Designing a minibinder against the Ras-associating domain of RASSF7

The target was the Ras-associating domain of human Ras association domain-containing protein 7 (RASSF7). Its binding site comprised an exposed strand, a neighbouring helix and the stretch following that helix.

Target sequence: AAMELKVWVDGIQRVVCGVSEQTTCQEVVIALAQAIGQTGRFVLVQRLREKERQLLPQECPVGAQATCGQFASDVQFVLRRTGP

Starting 75-residue binder: SKEELKEEIEQLEEAVEWFDGNEFKDGILYLKKGDKYLYVRIQGKKERKKFRRNRKGYKKLFKKALKKQKKKLNQ

The predicted pose of the binder on its target:
Amino acid sequence: AAMELKVWVDGIQRVVCGVSEQTTCQEVVIALAQAIGQTGRFVLVQRLREKERQLLPQECPVGAQATCGQFASDVQFVLRRTGP
Amino acid sequence: SKEELKEEIEQLEEAVEWFDGNEFKDGILYLKKGDKYLYVRIQGKKERKKFRRNRKGYKKLFKKALKKQKKKLNQ
């Protein structure tokens, strides 16, 4: 079933749709980069409360969120530009 | 670093591939690559107008950035 992933981009929450358990962070990053028209190196960051984990391009954010168990609904995703 | 540059190049290569299958309709950016589909809602009149106006230029921008970064990697 298709899912939505909410990702914070420069303080604005954007929605990526059509996401599945097989959708990778790289694919999400690419979709958002196109939507905002920005080049550069981006990563997806998983935030739970004050803890952050940078996700690898091949990781699937749905699965990463699920590993937080009962706290999965508190997980936020952030698109972060890296490098200069 | 070389690792960071490789990551950026990979992202740019895939972004260019996704541009070939994209479509913008009713405030939604549709992205297709092979059998995979994603879409992003672009909300707000101002943002939709900006995106619609600039959309074609984005592919050229991404291609130019890709060429530049590949050149750096091969130095």

The binder paired its third strand with the target strand around Cys17, while its two helices reached the target segment from Gln26 to Arg41. All structures and binding changes were computed predictions, not laboratory measurements. Each variant was compared with the parent sequence, meaning the best design up to that point.

Variant 1. Binder Glu47, which formed a salt bridge from the second helix to target Arg14, was mutated to Phe. Computed binding went down. The ring packed against target Arg14 and Ile36, which probably did not compensate for the lost charge pair.

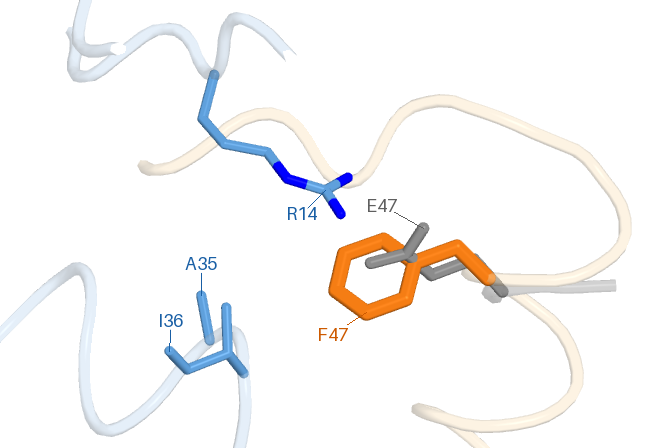
Glu47 to Phe near target Arg14 and Ile36, with the old side chain gray, the new one orange and target residues blue. In every panel, a dashed line is a polar contact in that particular model; the discussion ignores those that don't recur across predictions.

Variant 2. The binder mutations were Tyr39 to Val, in the strand paired with target Cys17, and Phe51 to Ile, against target Ala35. The variant ranked lower. Val39 kept the backbone pairing, but Ile51 hardly reached Ala35, so looser packing may have contributed.

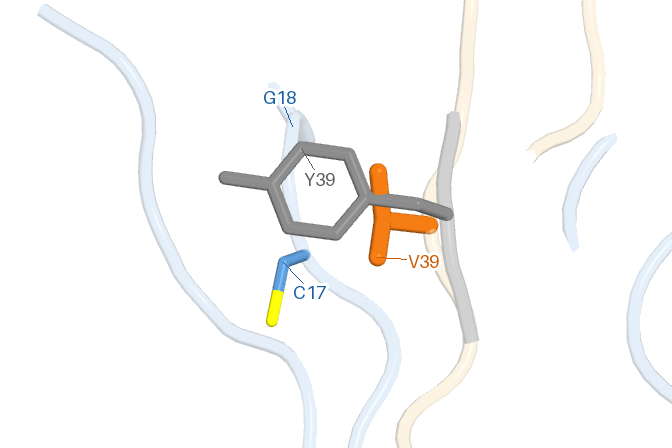
Tyr39 to Val beside target Cys17 and Gly18.

Variant 3. Gln11 to Phe replaced a first-helix residue that hydrogen-bonded to target Gln26 and the backbone of target Phe42, while Tyr58 to His replaced a second-helix ring lying on target Gly37. The modelled interface improved, and both mutations entered the parent sequence. Phe11 packed against target Val29 and Ile30, and His58 added a hydrogen bond to the backbone of target Gln34. Covering hydrophobic surface plausibly helped, although neither mutation was tested alone.

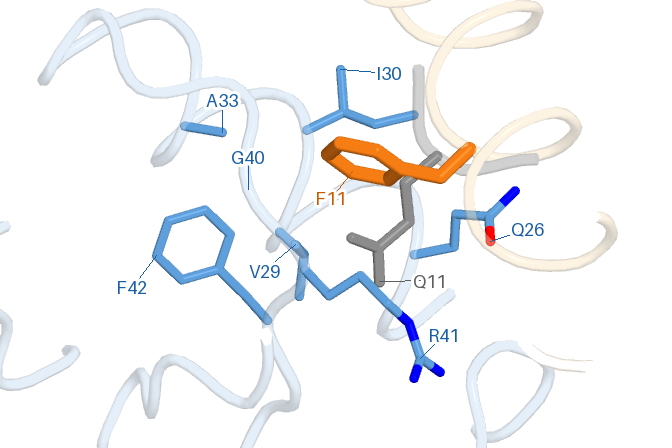
Gln11 to Phe among target Gln26, Val29, Ile30 and Phe42.

Variant 4. The binder received Glu14 to Asp, Val40 to Trp, Glu47 to Tyr and Leu61 to Ser. The old residues touched, respectively, target Gln26 and Ile30, Ala31 and Ala35, Arg14, and Thr39. Computed binding fell steeply. The binder could not be placed reliably, so no contacts explained the result, though Trp may have been too large for the space beside the alanines.

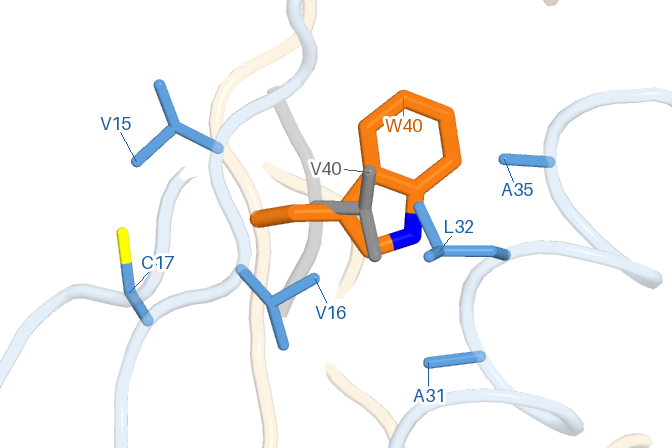
Val40 to Trp near target Val16, Ala31 and Ala35.

Variant 5. Glu4 to Asp, Glu14 to Phe, Phe19 to Asn and Ile42 to Phe were combined. Binder Glu4 had grazed target Arg41, Glu14 had hydrogen-bonded to target Gln26, and Phe19 and Ile42 had rested on target Gln34 and Ala35. The result was expected to be a weaker binder. Asp4 gained a salt bridge to Arg41 and Asn19 a hydrogen bond to Gln34, but Phe14 lost the bond to Gln26, one possible cost.

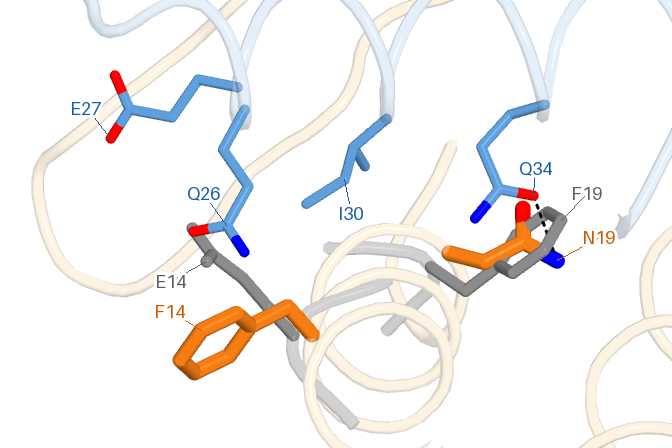
Glu14 to Phe and Phe19 to Asn along target Gln26, Ile30 and Gln34.

Variant 6. Binder Phe62, which lay against target Ala33, Gln34, Gln38 and Thr39, became Leu. This single mutation was predicted to boost binding greatly and was carried forward. Leu62 touched only Thr39, while binder Asn22 and His58 gained contacts with Gln34. The smaller side chain probably let the surrounding interface settle more comfortably.

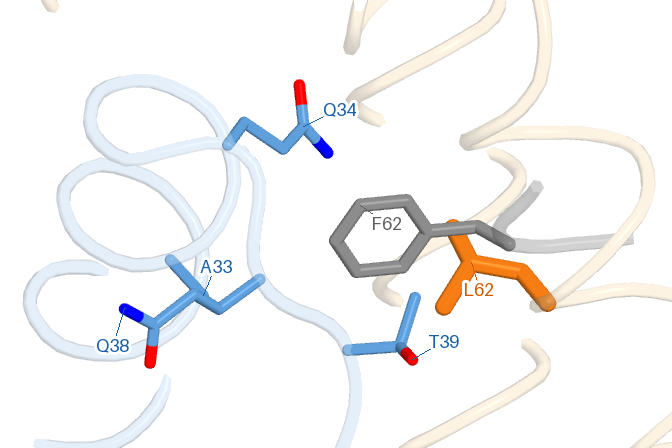
Phe62 to Leu beside target Ala33, Gln34, Gln38 and Thr39.

Variant 7. Glu7 to Tyr, at a binder position without a steady partner, accompanied Glu14 to Asn, Phe19 to Gln and His58 to Ser. Glu14 had contacted target Gln26 and Ile30, Phe19 target Gln34, and His58 target Gln34, Gly37 and Thr39. The modelled interface deteriorated. Tyr7 gained a hydrogen bond to Gln26, but Asn14 left Ile30 and Ser58 only brushed Thr39, suggesting that the shorter side chains gave up useful packing.

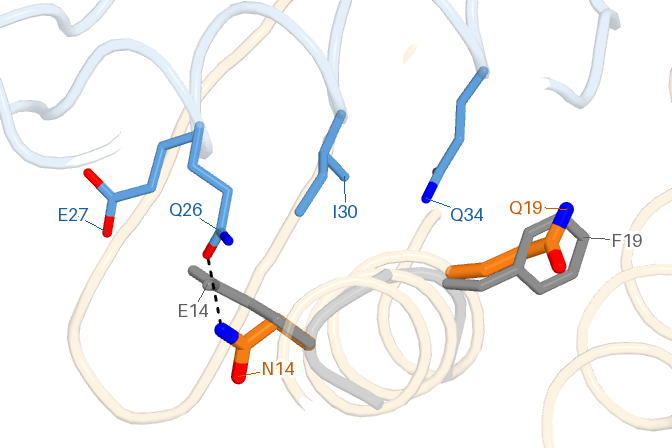
Glu14 to Asn and Phe19 to Gln facing target Gln26, Ile30 and Gln34.

Variant 8. The mutations were Glu8 to Ile, Tyr37 to Glu, Leu38 to Phe and Leu62 to Phe. Binder Glu8 had touched target Arg41, Tyr37 had skimmed the target strand, Leu38 had met target Gly18, Val19 and Glu27, and Leu62 target Thr39. This variant ranked far lower. Phe38 shifted from the strand toward target Thr23, and Phe62 resumed its earlier contacts. Restoring that ring likely explained part of the loss, given variant 6.

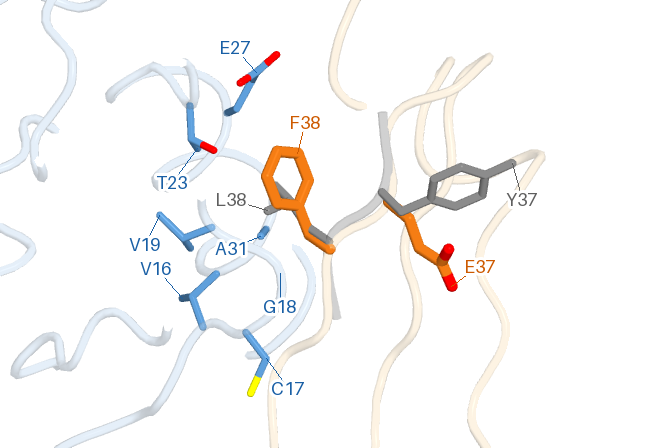
Leu38 to Phe and Tyr37 to Glu near target Gly18, Val19, Thr23 and Glu27.

Variant 9. Glu8 to Ile and Ile28 to Lys joined two reversions, Phe11 to Gln and His58 to Tyr. Binder Glu8 had touched target Arg41, Ile28 nothing consistently, Phe11 target Gln26, Ile30 and Arg41, and His58 target Gln34 and the following loop. Together they were predicted to diminish binding. Tyr58 spread over the loop, whereas Gln11 contacted only Gln26, so lost hydrophobic packing at position 11 was a plausible cause.

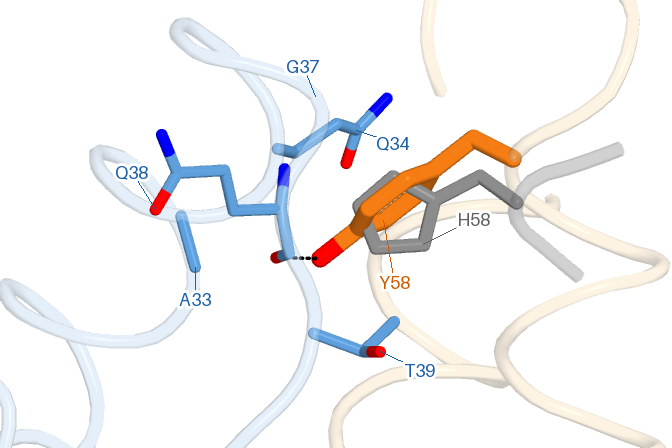
His58 to Tyr against target Gln34, Gly37, Gln38 and Thr39.

Variant 10. His58 to Tyr and Leu62 to Ser altered two binder residues that both touched target Thr39. Computed binding was essentially unchanged, and the parent sequence stayed. Tyr58 added contacts with target Ala33 and Gln38, while Ser62 scarcely reached Thr39. Either both mutations were tolerated or their effects cancelled.

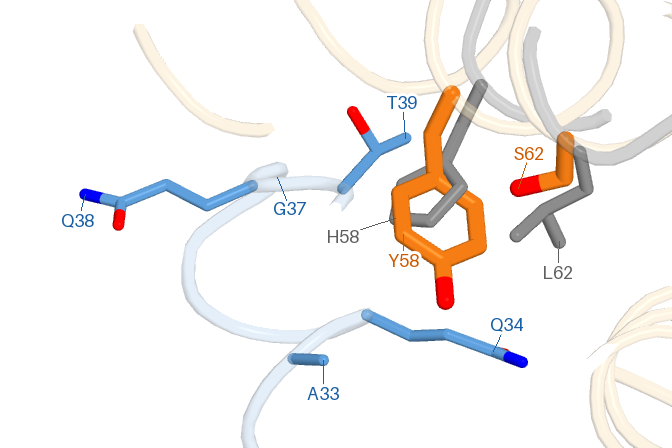
His58 to Tyr and Leu62 to Ser around target Ala33, Gln38 and Thr39.

Variant 11. Binder Lys36, salt-bridged to target Glu27, became Arg, and binder Asn54, resting on target Gly37, became Ser. The pair ranked lower. Arg36 kept the bridge and added a hydrogen bond to the backbone of target Gln22, but Ser54 nearly lost Gly37. Binder Asn22 and Leu31 also let go of target Gln34, and these losses may have outweighed the new bond.

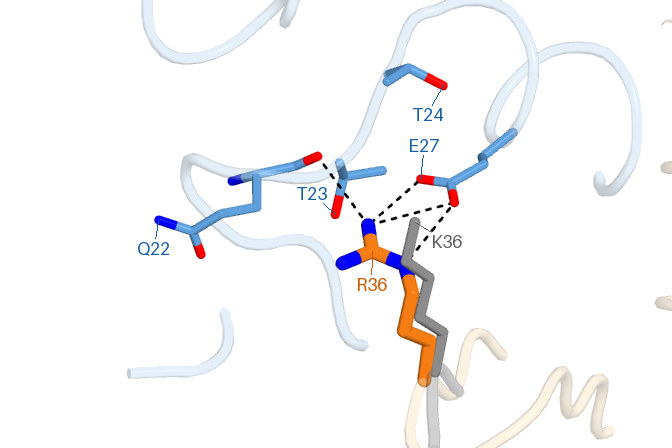
Lys36 to Arg near target Gln22 and Glu27.

Variant 12. Glu14 to Val and Ala15 to Thr changed binder residues lying on target Ile30. They came with Val40 to Met, against target Val16, Ala31 and Ala35, and His58 to Gln, on the target loop. Computed binding dropped. Val14 lost the hydrogen bond to target Gln26, Thr15 lost a backbone hydrogen bond to target Gln34, and Met40 extended to target Val15 and Leu32. Lost bonds or crowding could have been responsible.

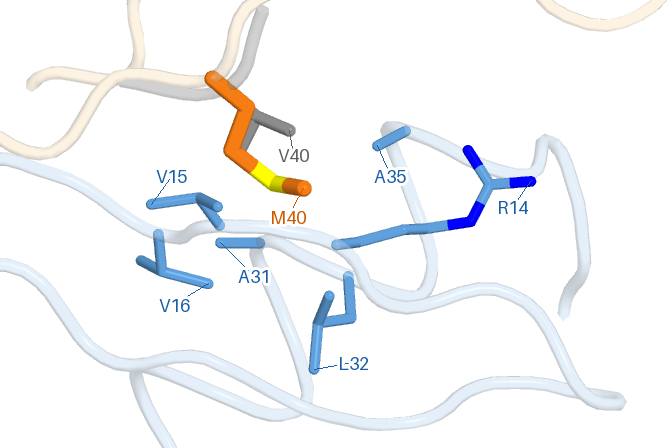
Val40 to Met among target Val15, Val16, Ala31, Leu32 and Ala35.

Variant 13. The binder received Ala15 to Ser, Tyr39 to Ser, Phe51 to Leu and Gln69 to Arg. Ala15 had contacted target Ile30 and Gln34, Tyr39 target Cys17, and Phe51 target Ala35, while Gln69 had no steady partner. The variant was expected to be a stronger binder and became the parent sequence. Ser15 and Leu51 kept the same partners, Ser39 retained only the backbone pairing, and Arg69 grazed target Pro84. These small differences did not explain the gain.

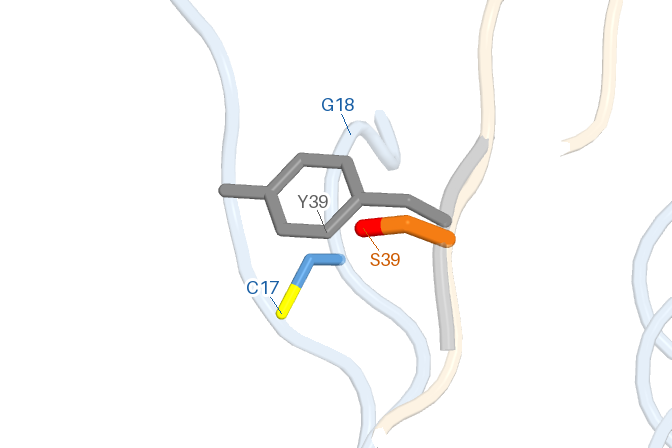
Tyr39 to Ser beside target Cys17 and Gly18.

Variant 14. Binder Val40, seated between target Val16 and Ala35, was mutated to Phe. The modelled interface deteriorated sharply. The ring also reached target Ala31 and Leu32, but binder Asn22 and Leu29 lost target Gln34. Bulk here probably wedged the surfaces apart, consistent with the variants carrying Trp and Met.

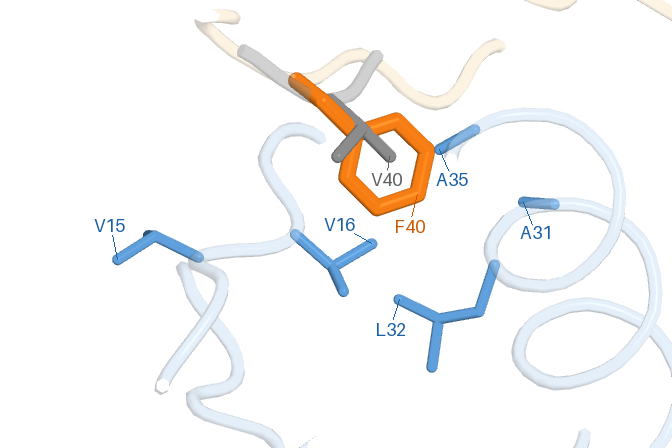
Val40 to Phe among target Val16, Ala31, Leu32 and Ala35.

Variant 15. Ser15 to Leu changed a binder residue that sat on target Ile30 and hydrogen-bonded through its backbone to target Gln34. Computed binding went far down. Leu15 kept that bond but packed against Gln34 instead of Ile30, and binder Glu14 lost its bond to target Gln26. The larger side chain likely displaced the binder's first helix.

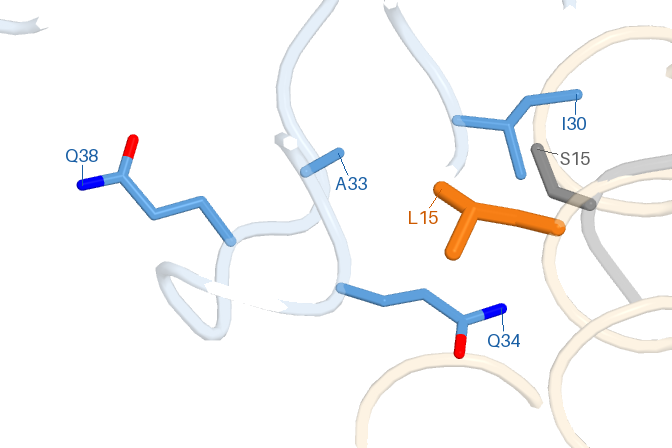
Ser15 to Leu near target Ile30 and Gln34.

Variant 16. Binder His58, touching target Gln34, Gly37, Gln38 and Thr39, became Tyr. The variant ranked about level with the parent sequence and was not adopted. Tyr kept those contacts and added a hydrogen bond to the Gln38 backbone. Either ring apparently suited the loop, which pointed to Phe11 as the likelier source of the gain in variant 3.

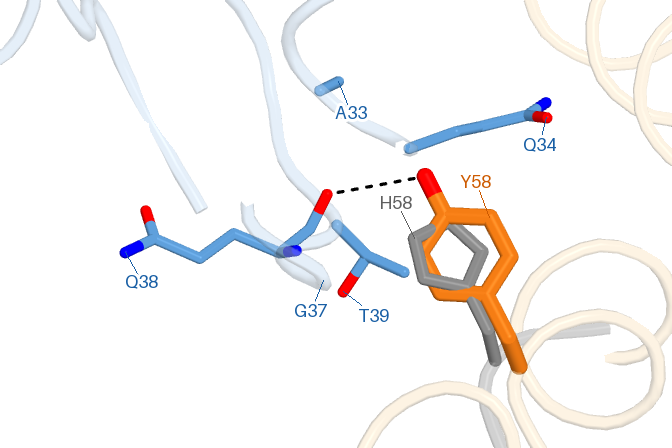
His58 to Tyr beside target Gln34, Gly37, Gln38 and Thr39.

Variant 17. Leu51 to Phe restored the binder's original residue at a position touching target Ala35. Computed binding held roughly steady, and Leu was retained. Phe packed against the same alanine, so the gain in variant 13 probably came from among its other mutations.

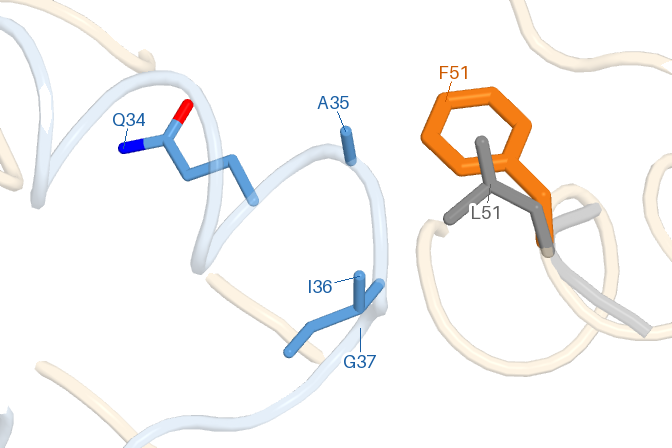
Leu51 to Phe next to target Ala35 and Ile36.

The best design was variant 13, which ranked far higher than the start and had a confidently predicted interface. It carried Gln11 to Phe, Ala15 to Ser, Tyr39 to Ser, Phe51 to Leu, Tyr58 to His, Phe62 to Leu and Gln69 to Arg.

Final binder: SKEELKEEIEFLEESVEWFDGNEFKDGILYLKKGDKYLSVRIQGKKERKKLRRNRKGHKKLLKKALKKRKKKLNQ

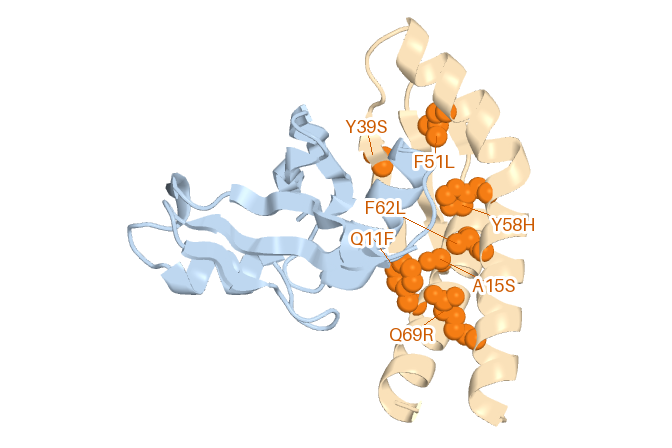
The final complex, with the target pale blue, the binder pale orange and side chains that differ from the start as orange spheres.

Along the target helix, the predictions favored an aromatic residue at binder position 11 over target Val29 and Ile30, and a small one at binder position 15. Binder Glu14 and Asn22 supplied hydrogen bonds to target Gln26 and Gln34. Along the target strand, they favored backbone pairing from binder position 39 to target Cys17, which needed no large side chain, and a compact Val at binder position 40. Salt bridges from binder Glu47 to target Arg14 and binder Lys36 to target Glu27 flanked this region.

In the binder's second helix, the predictions accepted Leu or Phe at 51 and His or Tyr at 58, and strongly preferred Leu to Phe at 62, beside target Thr39. The clearest things to avoid were bulk at binder positions 15, 40 and 62 and trading the charge at 47 for a ring. Touching more target residues did not reliably improve computed binding.